# Substitutions in an antibody against a YwqK family antitoxin

The target is a bacterial YwqK family antitoxin: MNEELVVDGERVDRYANGTVKAVGHVRDGQLDGAWRWYRIDGSLMRTGQFDLGVQVGQWQTFDRTGRLVKTTTFKPRPVA

Starting antibody Fv, numbered sequentially along each chain: VH: EVQLVESGGSVVQPGRALRLSCAASGITLSDYFMYWVRQAPGKGLEWLGVIFKGSSDTYYADSVKGRFTISRDNSKNTLYLQMNSLRIEDTAVYYCAKARDSPSPGGFLMDVWGQGTTVTVSS VL: QSVLTQPRSVSGSPGQSVTISCTGTSSDVISLAFISWYQQHPGKAPKFMIYDVSKRASGVPDRFSGSKSGNTASLIISGLQAEDEADYYCSSPGDDESTVFGGGTQLTVL

The predicted pose of the binder on its target:
């Protein structure tokens, strides 16, 4: 079983052809702050954000022409 | 209660076409991303494609791209899968499924499934 | 494209716990944030069980739980019951709008 090391800071995941698949930040080994996802053709697919691994706030999905087709809103991260 | 009921499965020869239907009740289909998924005998689940809520935009798995077409008739609250140039390996149970409203990348949470309709492609 | 690898089968006795793994094959940390799990009894449609790694779908008993570590997600079934005997599939986002399913795991309750 290979585990990929999660490195803090800016992270860019790419498709095999080198185009951007996802971009955002990692903090304390977790997804944190704003994140964006793209399709292979470069069109924006989704935006959202994490609070240390927890989906929070408004998440939006776009079609290939750039029209907003879905919005989901998450509650703030529970206080532990 | 949300229900999805597939129909139109049959036994057909290779090279033929077949249209499957998925009738919905308890929801308005156009409010949801909708999916087709198949399962060959004794095999796992294979995602086939999606139609977007609020539009006719579609996306397909490579295995069926160019041969299968997903469409929706909002007046009948019915989803369709048009299958052309059928092959023996298309033999499967075919399910339609409704997306859950979810922020996951893509629309991948299939919270309600139909019971399936069986397509057998044989000579 | 992502591939999700599951063990072919697992088994457990009533009352015990069993774990079903689901391992990604590439830079899957992000995709694994969105792992879902489906249960399928013979001759039946899949049933939506777990989403976003660890959230239970409505009506799913709390003896079903999910987790992840690295590029491996796990479905944990505690207090195993006879009716838990079924096939289990993990699923994640693939490229673009596609969805990837794992190969499935047959759970046998001994």
């Amino acid at each position: 079983m290979n585990e990929e090391l999660v490195v803090d800071g800016e992270r860019v995941d790419r498709y095999a052809n080198g185009t951007v698949k996802a971009v955002g930040h990692v903090r304390d080994g977790q997804l944190d702050g704003a994140w964006r996802w793209y399709r292979i053709d470069g069109s924006l697919m989704r935006t959202g954000q994490f609070d240390l691994g927890v989906q929070v706030g408004q998440w939006q999905t776009f079609d290939r022409t750039g029209r907003l087709v879905k919005t989901t809103t998450f509650k703030p991260r529970p206080v532990a | 209660e949300v229900q999805l009921v597939e129909s139109g499965g049959s036994v057909v020869q290779p090279g033929r076409a077949l249209r499957l239907s998925c009738a919905a009740s308890g929801i308005t289909l156009s409010d949801y991303f909708m999916y087709w998924v198949r399962q060959a005998p004794g095999k796992g689940l294979e995602w086939l494609g999606v139609i977007f809520k609020g539009s006719s935009d579609t996306y397909y798995a490579d295995s069926v791209k160019g041969r299968f077409t997903i469409s929706r008739d909002n007046s009948k609250n019915t989803l369709y899968l048009q299958m052309n140039s059928l092959r023996i390996e298309d033999t499967a149970v075919y399910y339609c499924a409704k997306a859950r409203d979810s922020p996951s990348p893509g629309g991948f949470l299939m919270d309600v499934w139909g019971q399936g309709t069986t397509v057998t492609v044989s000579s | 494209q992502s591939v999700l690898t599951q063990p072919r089968s697992v088994s457990g006795s009533p009352g015990q716990s069993v774990t079903i793994s689901c391992t990604g094959t590439s830079s899957d940390v992000i995709s694994l944030a969105f792992i879902s799990w489906y249960q399928q009894h013979p001759g039946k449609a899949p049933k939506f069980m777990i989403y976003d790694v660890s959230k239970r779908a409505s009506g799913v008993p709390d003896r079903f739980s999910g987790s992840k570590s690295g590029n491996t997600a796990s479905l944990i079934i505690s207090g195993l019951q006879a009716e838990d005997e079924a096939d289990y599939y993990c699923s994640s986002p693939g490229d673009d709008e596609s969805t990837v399913f794992g190969g499935g795991t047959q759970l046998t309750v001994l």

All structures, and all verdicts on whether binding rises, falls or holds, are computed rather than measured.

## 1. Heavy-chain F52K and G107R

Phe52 rests against target Asp63 and Val69, while Gly107 grazes target Arg46. Is it true, as my colleague thinks, that this variant binds more poorly than the starting antibody?

Prediction: Yes. No reliable pose emerges, perhaps because added positive charge suits this arginine-rich surface poorly.

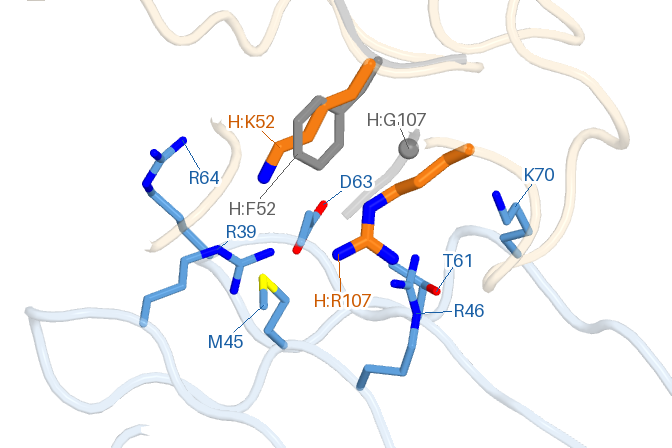
Heavy-chain F52K and G107R overlaid on the parent pose (old side chains gray, new orange), with target Arg46 and Asp63 in blue. In every panel, a dashed line is a polar contact in that particular model; only those that persist from model to model count as bonds in the text.

## 2. Light-chain A33V and E97D

Ala33 hardly reaches target Leu31, and Glu97 forms salt bridges with target Arg39 and Arg64. Is binding impaired by these substitutions?

Prediction: Not at all; it is enhanced. Val33 packs against Leu31, Asp97 keeps both bridges, and light-chain Val29 meets target Glu4. Fuller hydrophobic packing may explain the gain. This variant becomes the parent sequence.

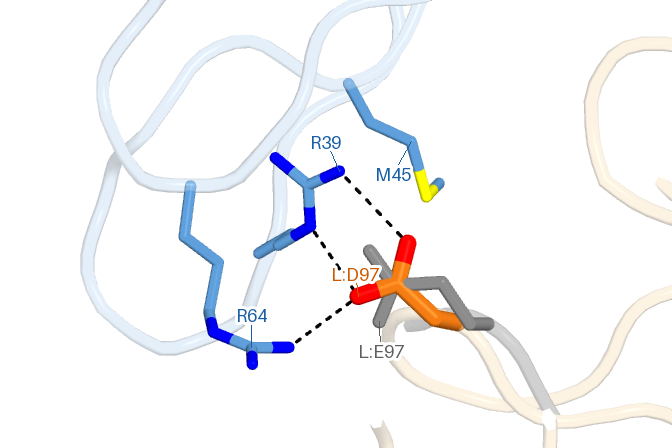
Light-chain E97D beside target Arg39 and Arg64.

## 3. Heavy-chain F108Y and light-chain I30E

Phe108 has no lasting contact; Ile30 lies against target Arg11, Leu31, Trp35 and Trp37. Might you tell me whether this variant is a weaker binder?

Prediction: Stronger, in fact. Tyr108 hydrogen-bonds to target Thr61 and packs against it and Lys70. Glu30 gives up the packing and approaches target Asp13, a like charge, so the new hydroxyl is the likelier benefit. Both substitutions join the parent sequence.

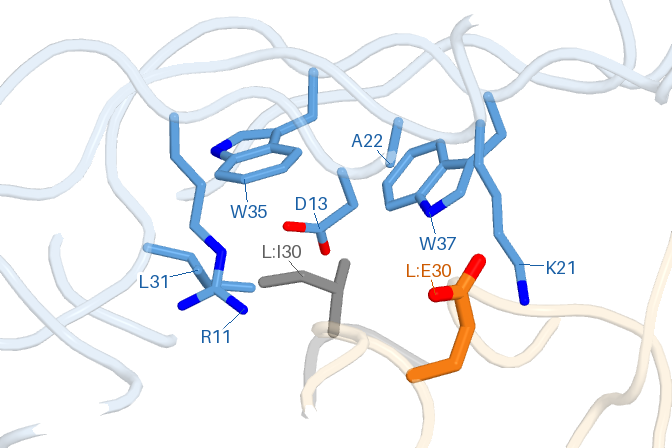
Light-chain I30E among target Asp13, Leu31, Trp35 and Trp37.

## 4. Heavy-chain D57E and light-chain V33A

Asp57 sits against target Asp63 and salt-bridges Arg64; Val33 touches target Leu31. Would these substitutions tighten or loosen the grip?

Prediction: Loosen it. Glu57 keeps the same partners, but Ala33 loses Leu31, suggesting that valine's extra bulk matters.

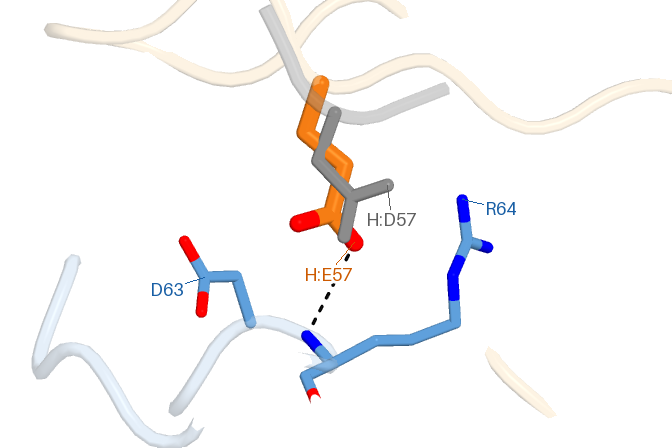
Heavy-chain D57E beside target Asp63 and Arg64.

## 5. Heavy-chain D101F and light-chain D28L

Asp101 forms a salt bridge with target Lys70, and Asp28 with target Lys21. Up, down or flat: how does binding move?

Prediction: Sharply down, with no dependable pose. Hydrophobic side chains cannot replace either charge pair, which is a plausible cause.

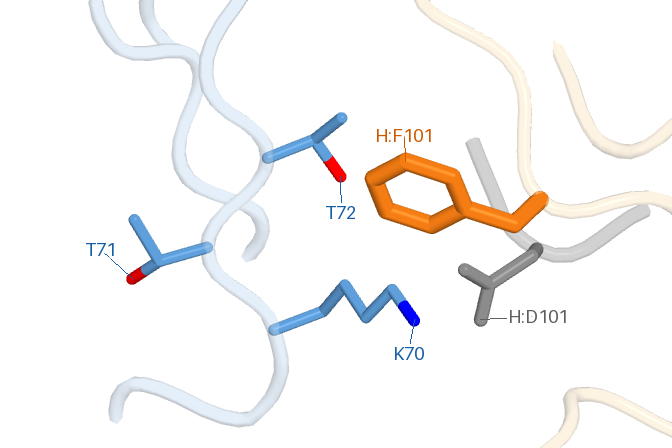
Heavy-chain D101F overlaid on the parent pose near target Lys70 and Thr72.

## 6. Heavy-chain S104I and G106K

Ser104 and Gly106 both skim target Arg46. Is my colleague right that this variant binds more poorly than the parent sequence?

Prediction: Yes. Ile104 only brushes target Phe74, while Lys106 sits near Arg46 and probably repels it. Heavy-chain Pro105 also loses target Trp37.

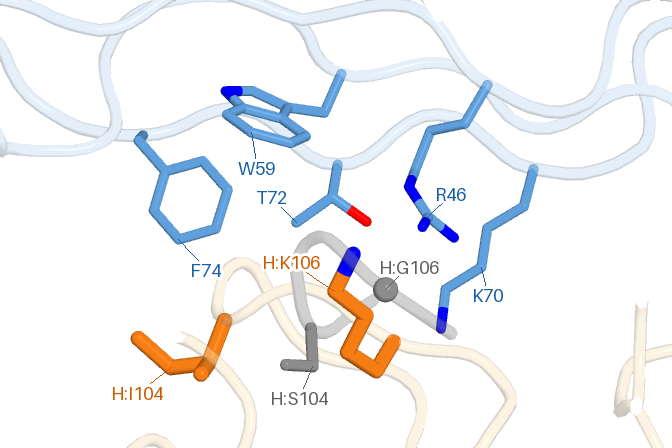
Heavy-chain S104I and G106K near target Arg46 and Phe74, with the parent overlaid on the new pose.

## 7. Heavy-chain F33W and light-chain D96G

Phe33 covers target Val69 and Lys70. Asp96 nestles against target Arg39 and Ile40, hydrogen-bonding to the latter's backbone. Is binding impaired?

Prediction: Yes, severely, and no convincing pose is found. Glycine may cost that hydrogen bond and make the loop floppier.

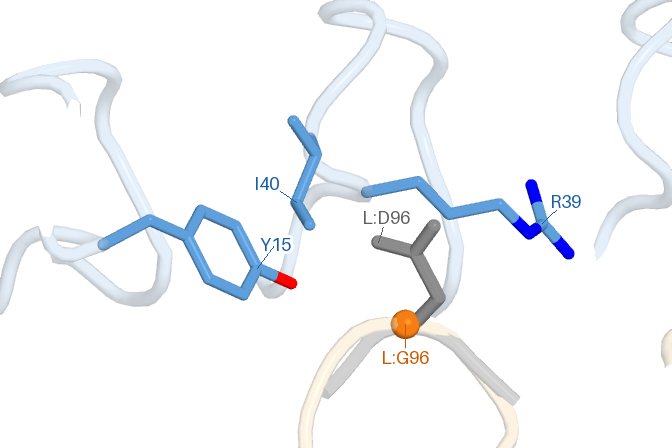
Light-chain D96G overlaid on the parent pose near target Arg39 and Ile40.

## 8. Heavy-chain D57Y and light-chain D96E

Asp57 pairs with target Arg64, and Asp96 bonds to target Ile40. I wonder, do these substitutions make a weaker binder?

Prediction: Yes, much weaker. The pose is uncertain; lost charge at 57 or excess length at 96 could be responsible.

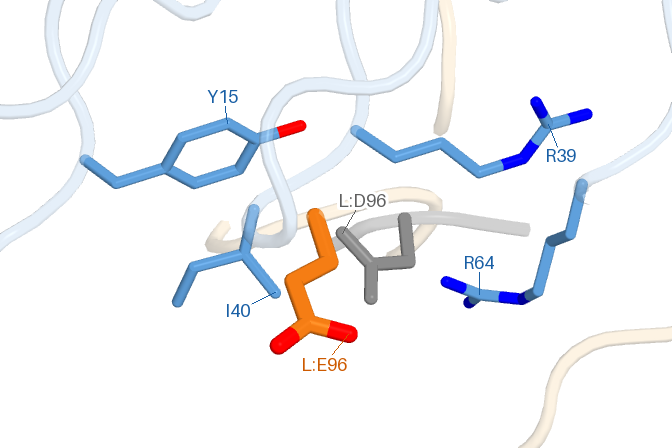
Light-chain D96E beside target Arg39, Ile40 and Arg64.

## 9. Heavy-chain D57S and light-chain D97S

Asp57 and Asp97 salt-bridge target Arg64 and Arg39, respectively. Would two serines tighten or loosen the grip?

Prediction: Loosen it greatly. No trustworthy pose results, plausibly because both arginines lose an acidic partner.

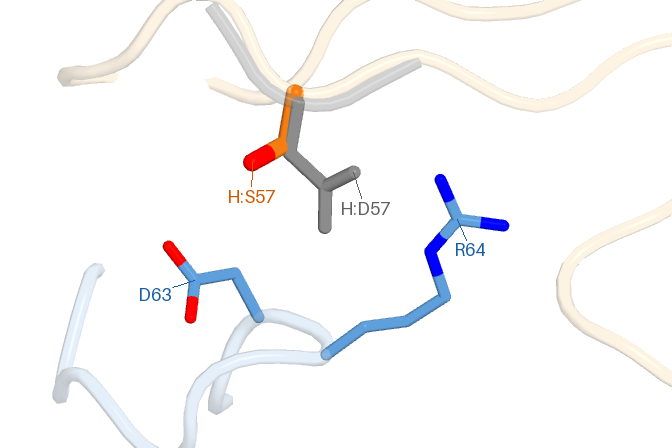
Heavy-chain D57S overlaid on the parent pose near target Asp63 and Arg64.

## 10. Heavy-chain S55Y and light-chain D96S

Ser55 grazes target Asp63 and Arg67; Asp96 holds target Arg39 and Ile40. Is binding up, down or flat?

Prediction: Far down. Tyr55 gains packing with target Arg67 and Val69, and Ser96 keeps the backbone bond but stops packing against Ile40. Heavy-chain Asp101 loses its bridge to target Lys70. Weaker electrostatic attraction may outweigh the gains.

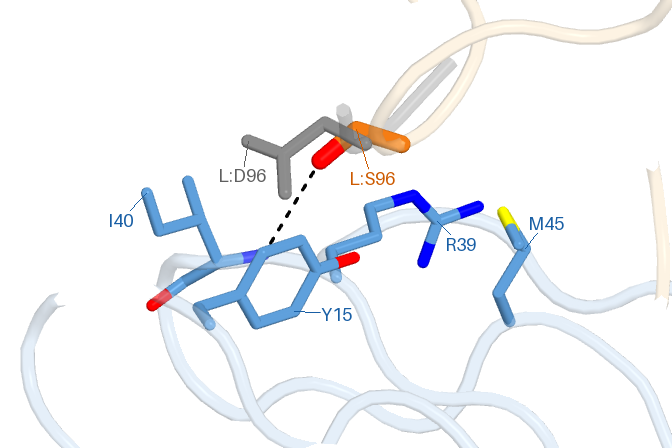
Light-chain D96S beside target Arg39 and Ile40.

## 11. Heavy-chain F33W and light-chain D28E

Phe33 lies on target Val69 and Lys70, and Asp28 pairs with target Lys21. My colleague expects poorer binding; do you agree?

Prediction: Yes. Trp33 keeps both contacts, but Glu28 loses the salt bridge, and heavy-chain Asp101 loses its bridge to Lys70. Side-chain size seems to matter even when chemistry is conserved.

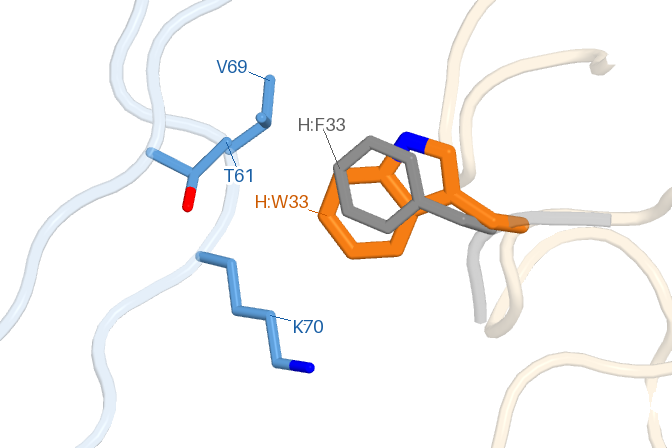
Heavy-chain F33W beside target Val69 and Lys70.

## 12. Heavy-chain G107K and light-chain S27T

Gly107 lightly touches target Arg46, and Ser27 makes a backbone hydrogen bond with target Arg11. Do these substitutions impair binding?

Prediction: Yes, greatly. Thr27 keeps its bond, but Lys107 lies near Arg46 and the pose shifts. Repulsion would fit both this result and the G107R variant.

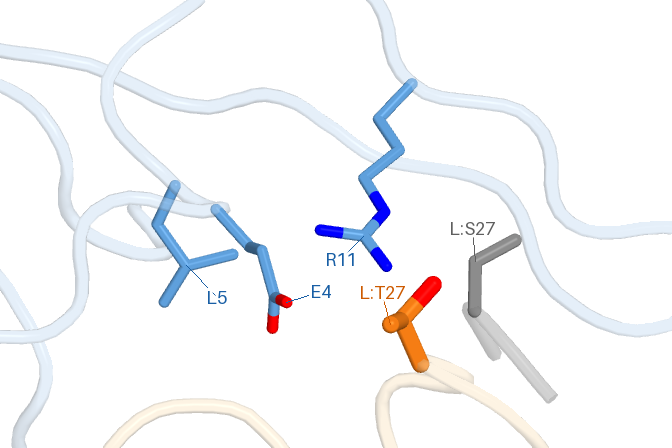
Light-chain S27T beside target Glu4, Leu5 and Arg11.

## 13. Heavy-chain P103L and light-chain D96P

Pro103 fits against target Trp59, Thr72 and Phe74; Asp96 contacts target Arg39 and Ile40. Could you tell me whether this variant is weaker?

Prediction: Yes, far weaker, with no credible pose. Removing one proline and introducing another may distort both CDR3 loops.

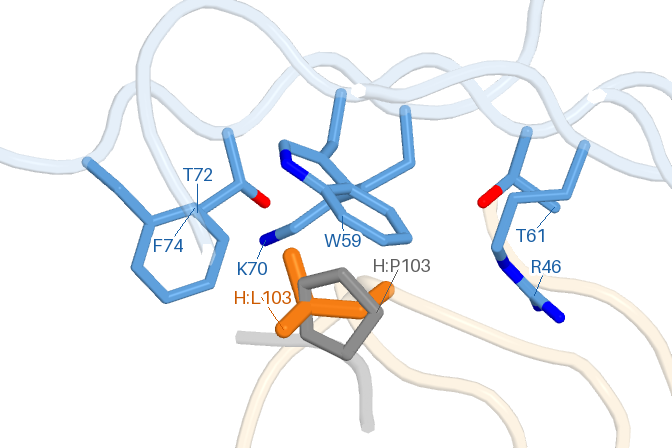
Heavy-chain P103L overlaid on the parent pose near target Trp59, Thr72 and Phe74.

## 14. Heavy-chain K53E and S102A

Lys53 bonds to the backbone of target Val69 and lies against Lys70; Ser102 skims target Thr72 and Phe74. Would the grip tighten or loosen?

Prediction: Tighten. Glu53 salt-bridges Lys70, Ala102 packs against Phe74, and heavy-chain Ser55 gains a hydrogen bond to target Asp63. Replacing like charges with opposite ones probably helps, as may the nonpolar contact. Both substitutions enter the parent sequence.

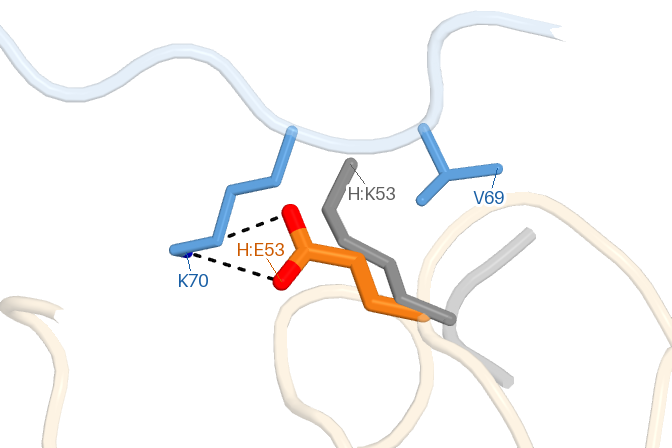
Heavy-chain K53E beside target Val69 and Lys70.

## 15. Light-chain V29E and L32I

Val29 now contacts target Arg11, Asp13, Leu31 and Trp35, while Leu32 lies along target Asn2, Glu4 and Leu5. Does binding go up, go down or stay flat?

Prediction: Down. Glu29 finds no stable partner, and Ile32 moves onto Leu31 and Trp35. A carboxylate probably suits this hydrophobic patch beside Asp13 poorly.

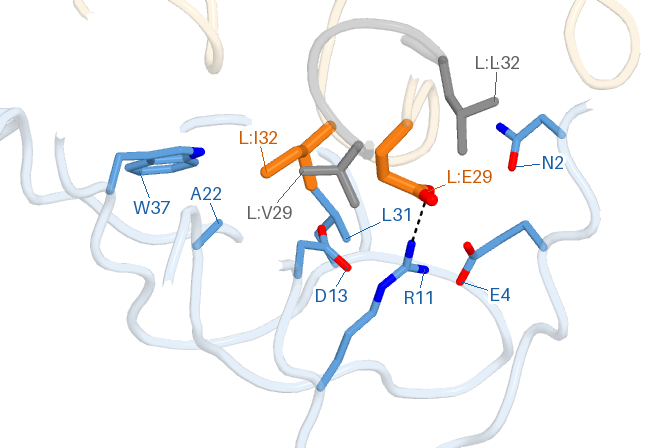
Light-chain V29E and L32I near target Arg11, Asp13 and Leu31, with the parent overlaid on the new pose.

## 16. Heavy-chain P105K and light-chain D96G

Pro105 sits among target Trp37, Phe50 and Trp59, with a backbone bond to Arg46; Asp96 bonds to target Ile40. Is my colleague right to expect poorer binding?

Prediction: Yes, by a wide margin, and the pose is unresolved. Lysine seems ill-suited to an aromatic patch beside Arg46, though D96G also appears in an earlier large loss.

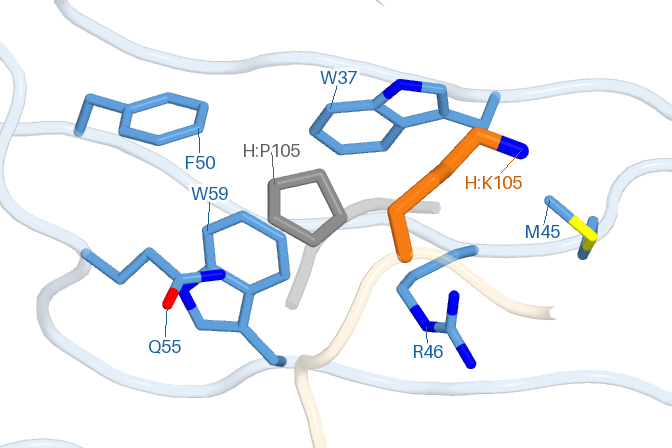
Heavy-chain P105K among target Trp37, Arg46, Phe50 and Trp59.

## 17. Light-chain V29S and F34Y

Val29 packs against target Arg11, Leu31 and Trp35, and Phe34 against target Leu31 and Phe50. Is binding impaired?

Prediction: Yes. Ser29 makes no consistent contact, and Tyr34 merely brushes target Trp37. Added polarity likely undermines the hydrophobic packing.

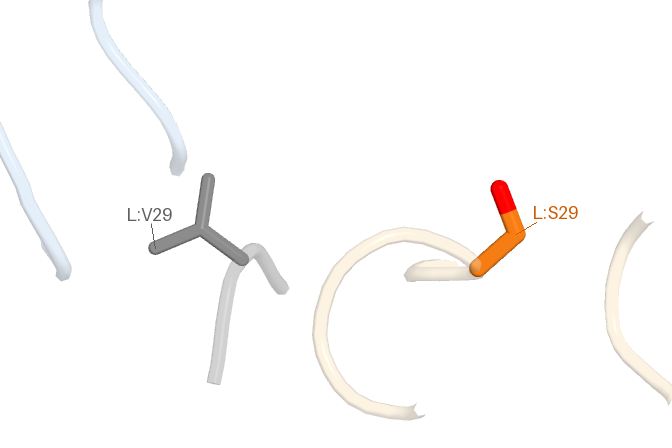
Light-chain V29S, with the parent overlaid on the new pose and no target residue near enough to draw.

## What this target wants from a binder

Variant 14 is the best design, predicted to bind far better than the starting antibody, with moderate confidence in its modelled interface. It carries heavy-chain K53E, S102A and F108Y and light-chain I30E, A33V and E97D.

Final sequence: VH: EVQLVESGGSVVQPGRALRLSCAASGITLSDYFMYWVRQAPGKGLEWLGVIFEGSSDTYYADSVKGRFTISRDNSKNTLYLQMNSLRIEDTAVYYCAKARDAPSPGGYLMDVWGQGTTVTVSS VL: QSVLTQPRSVSGSPGQSVTISCTGTSSDVESLVFISWYQQHPGKAPKFMIYDVSKRASGVPDRFSGSKSGNTASLIISGLQAEDEADYYCSSPGDDDSTVFGGGTQLTVL

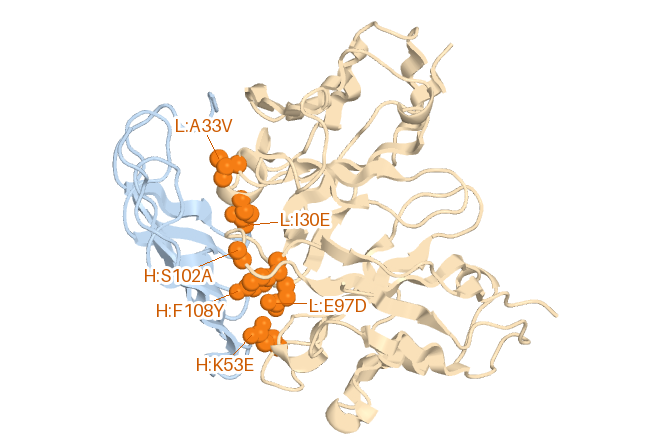
The final complex, with the target pale blue, the antibody pale orange and substituted side chains as orange spheres.

The predictions favor acids facing the target's basic residues: heavy-chain Glu53 and Asp101 at Lys70, heavy-chain Asp57 near Arg64, light-chain Asp28, Glu30 and Asp95 at Lys21, and light-chain Asp97 at Arg39. Light-chain Asp96 appears especially worth keeping, since every variant replacing it, even with glutamate, fares far worse.

They also favor compact nonpolar residues at heavy-chain 102, 103 and 105 against the target's aromatic rings, and hydrophobic residues at light-chain 29 and 34 around target Leu31. Heavy-chain Phe33 covers target Val69 and Lys70, while heavy-chain Tyr108 offers a hydroxyl to target Thr61.

They disfavor positive charge at heavy-chain 105 to 107 near target Arg46, polar residues at light-chain 29, and removing or lengthening the interface aspartates tested. Because every variant pairs two substitutions, each position's own contribution remains an inference.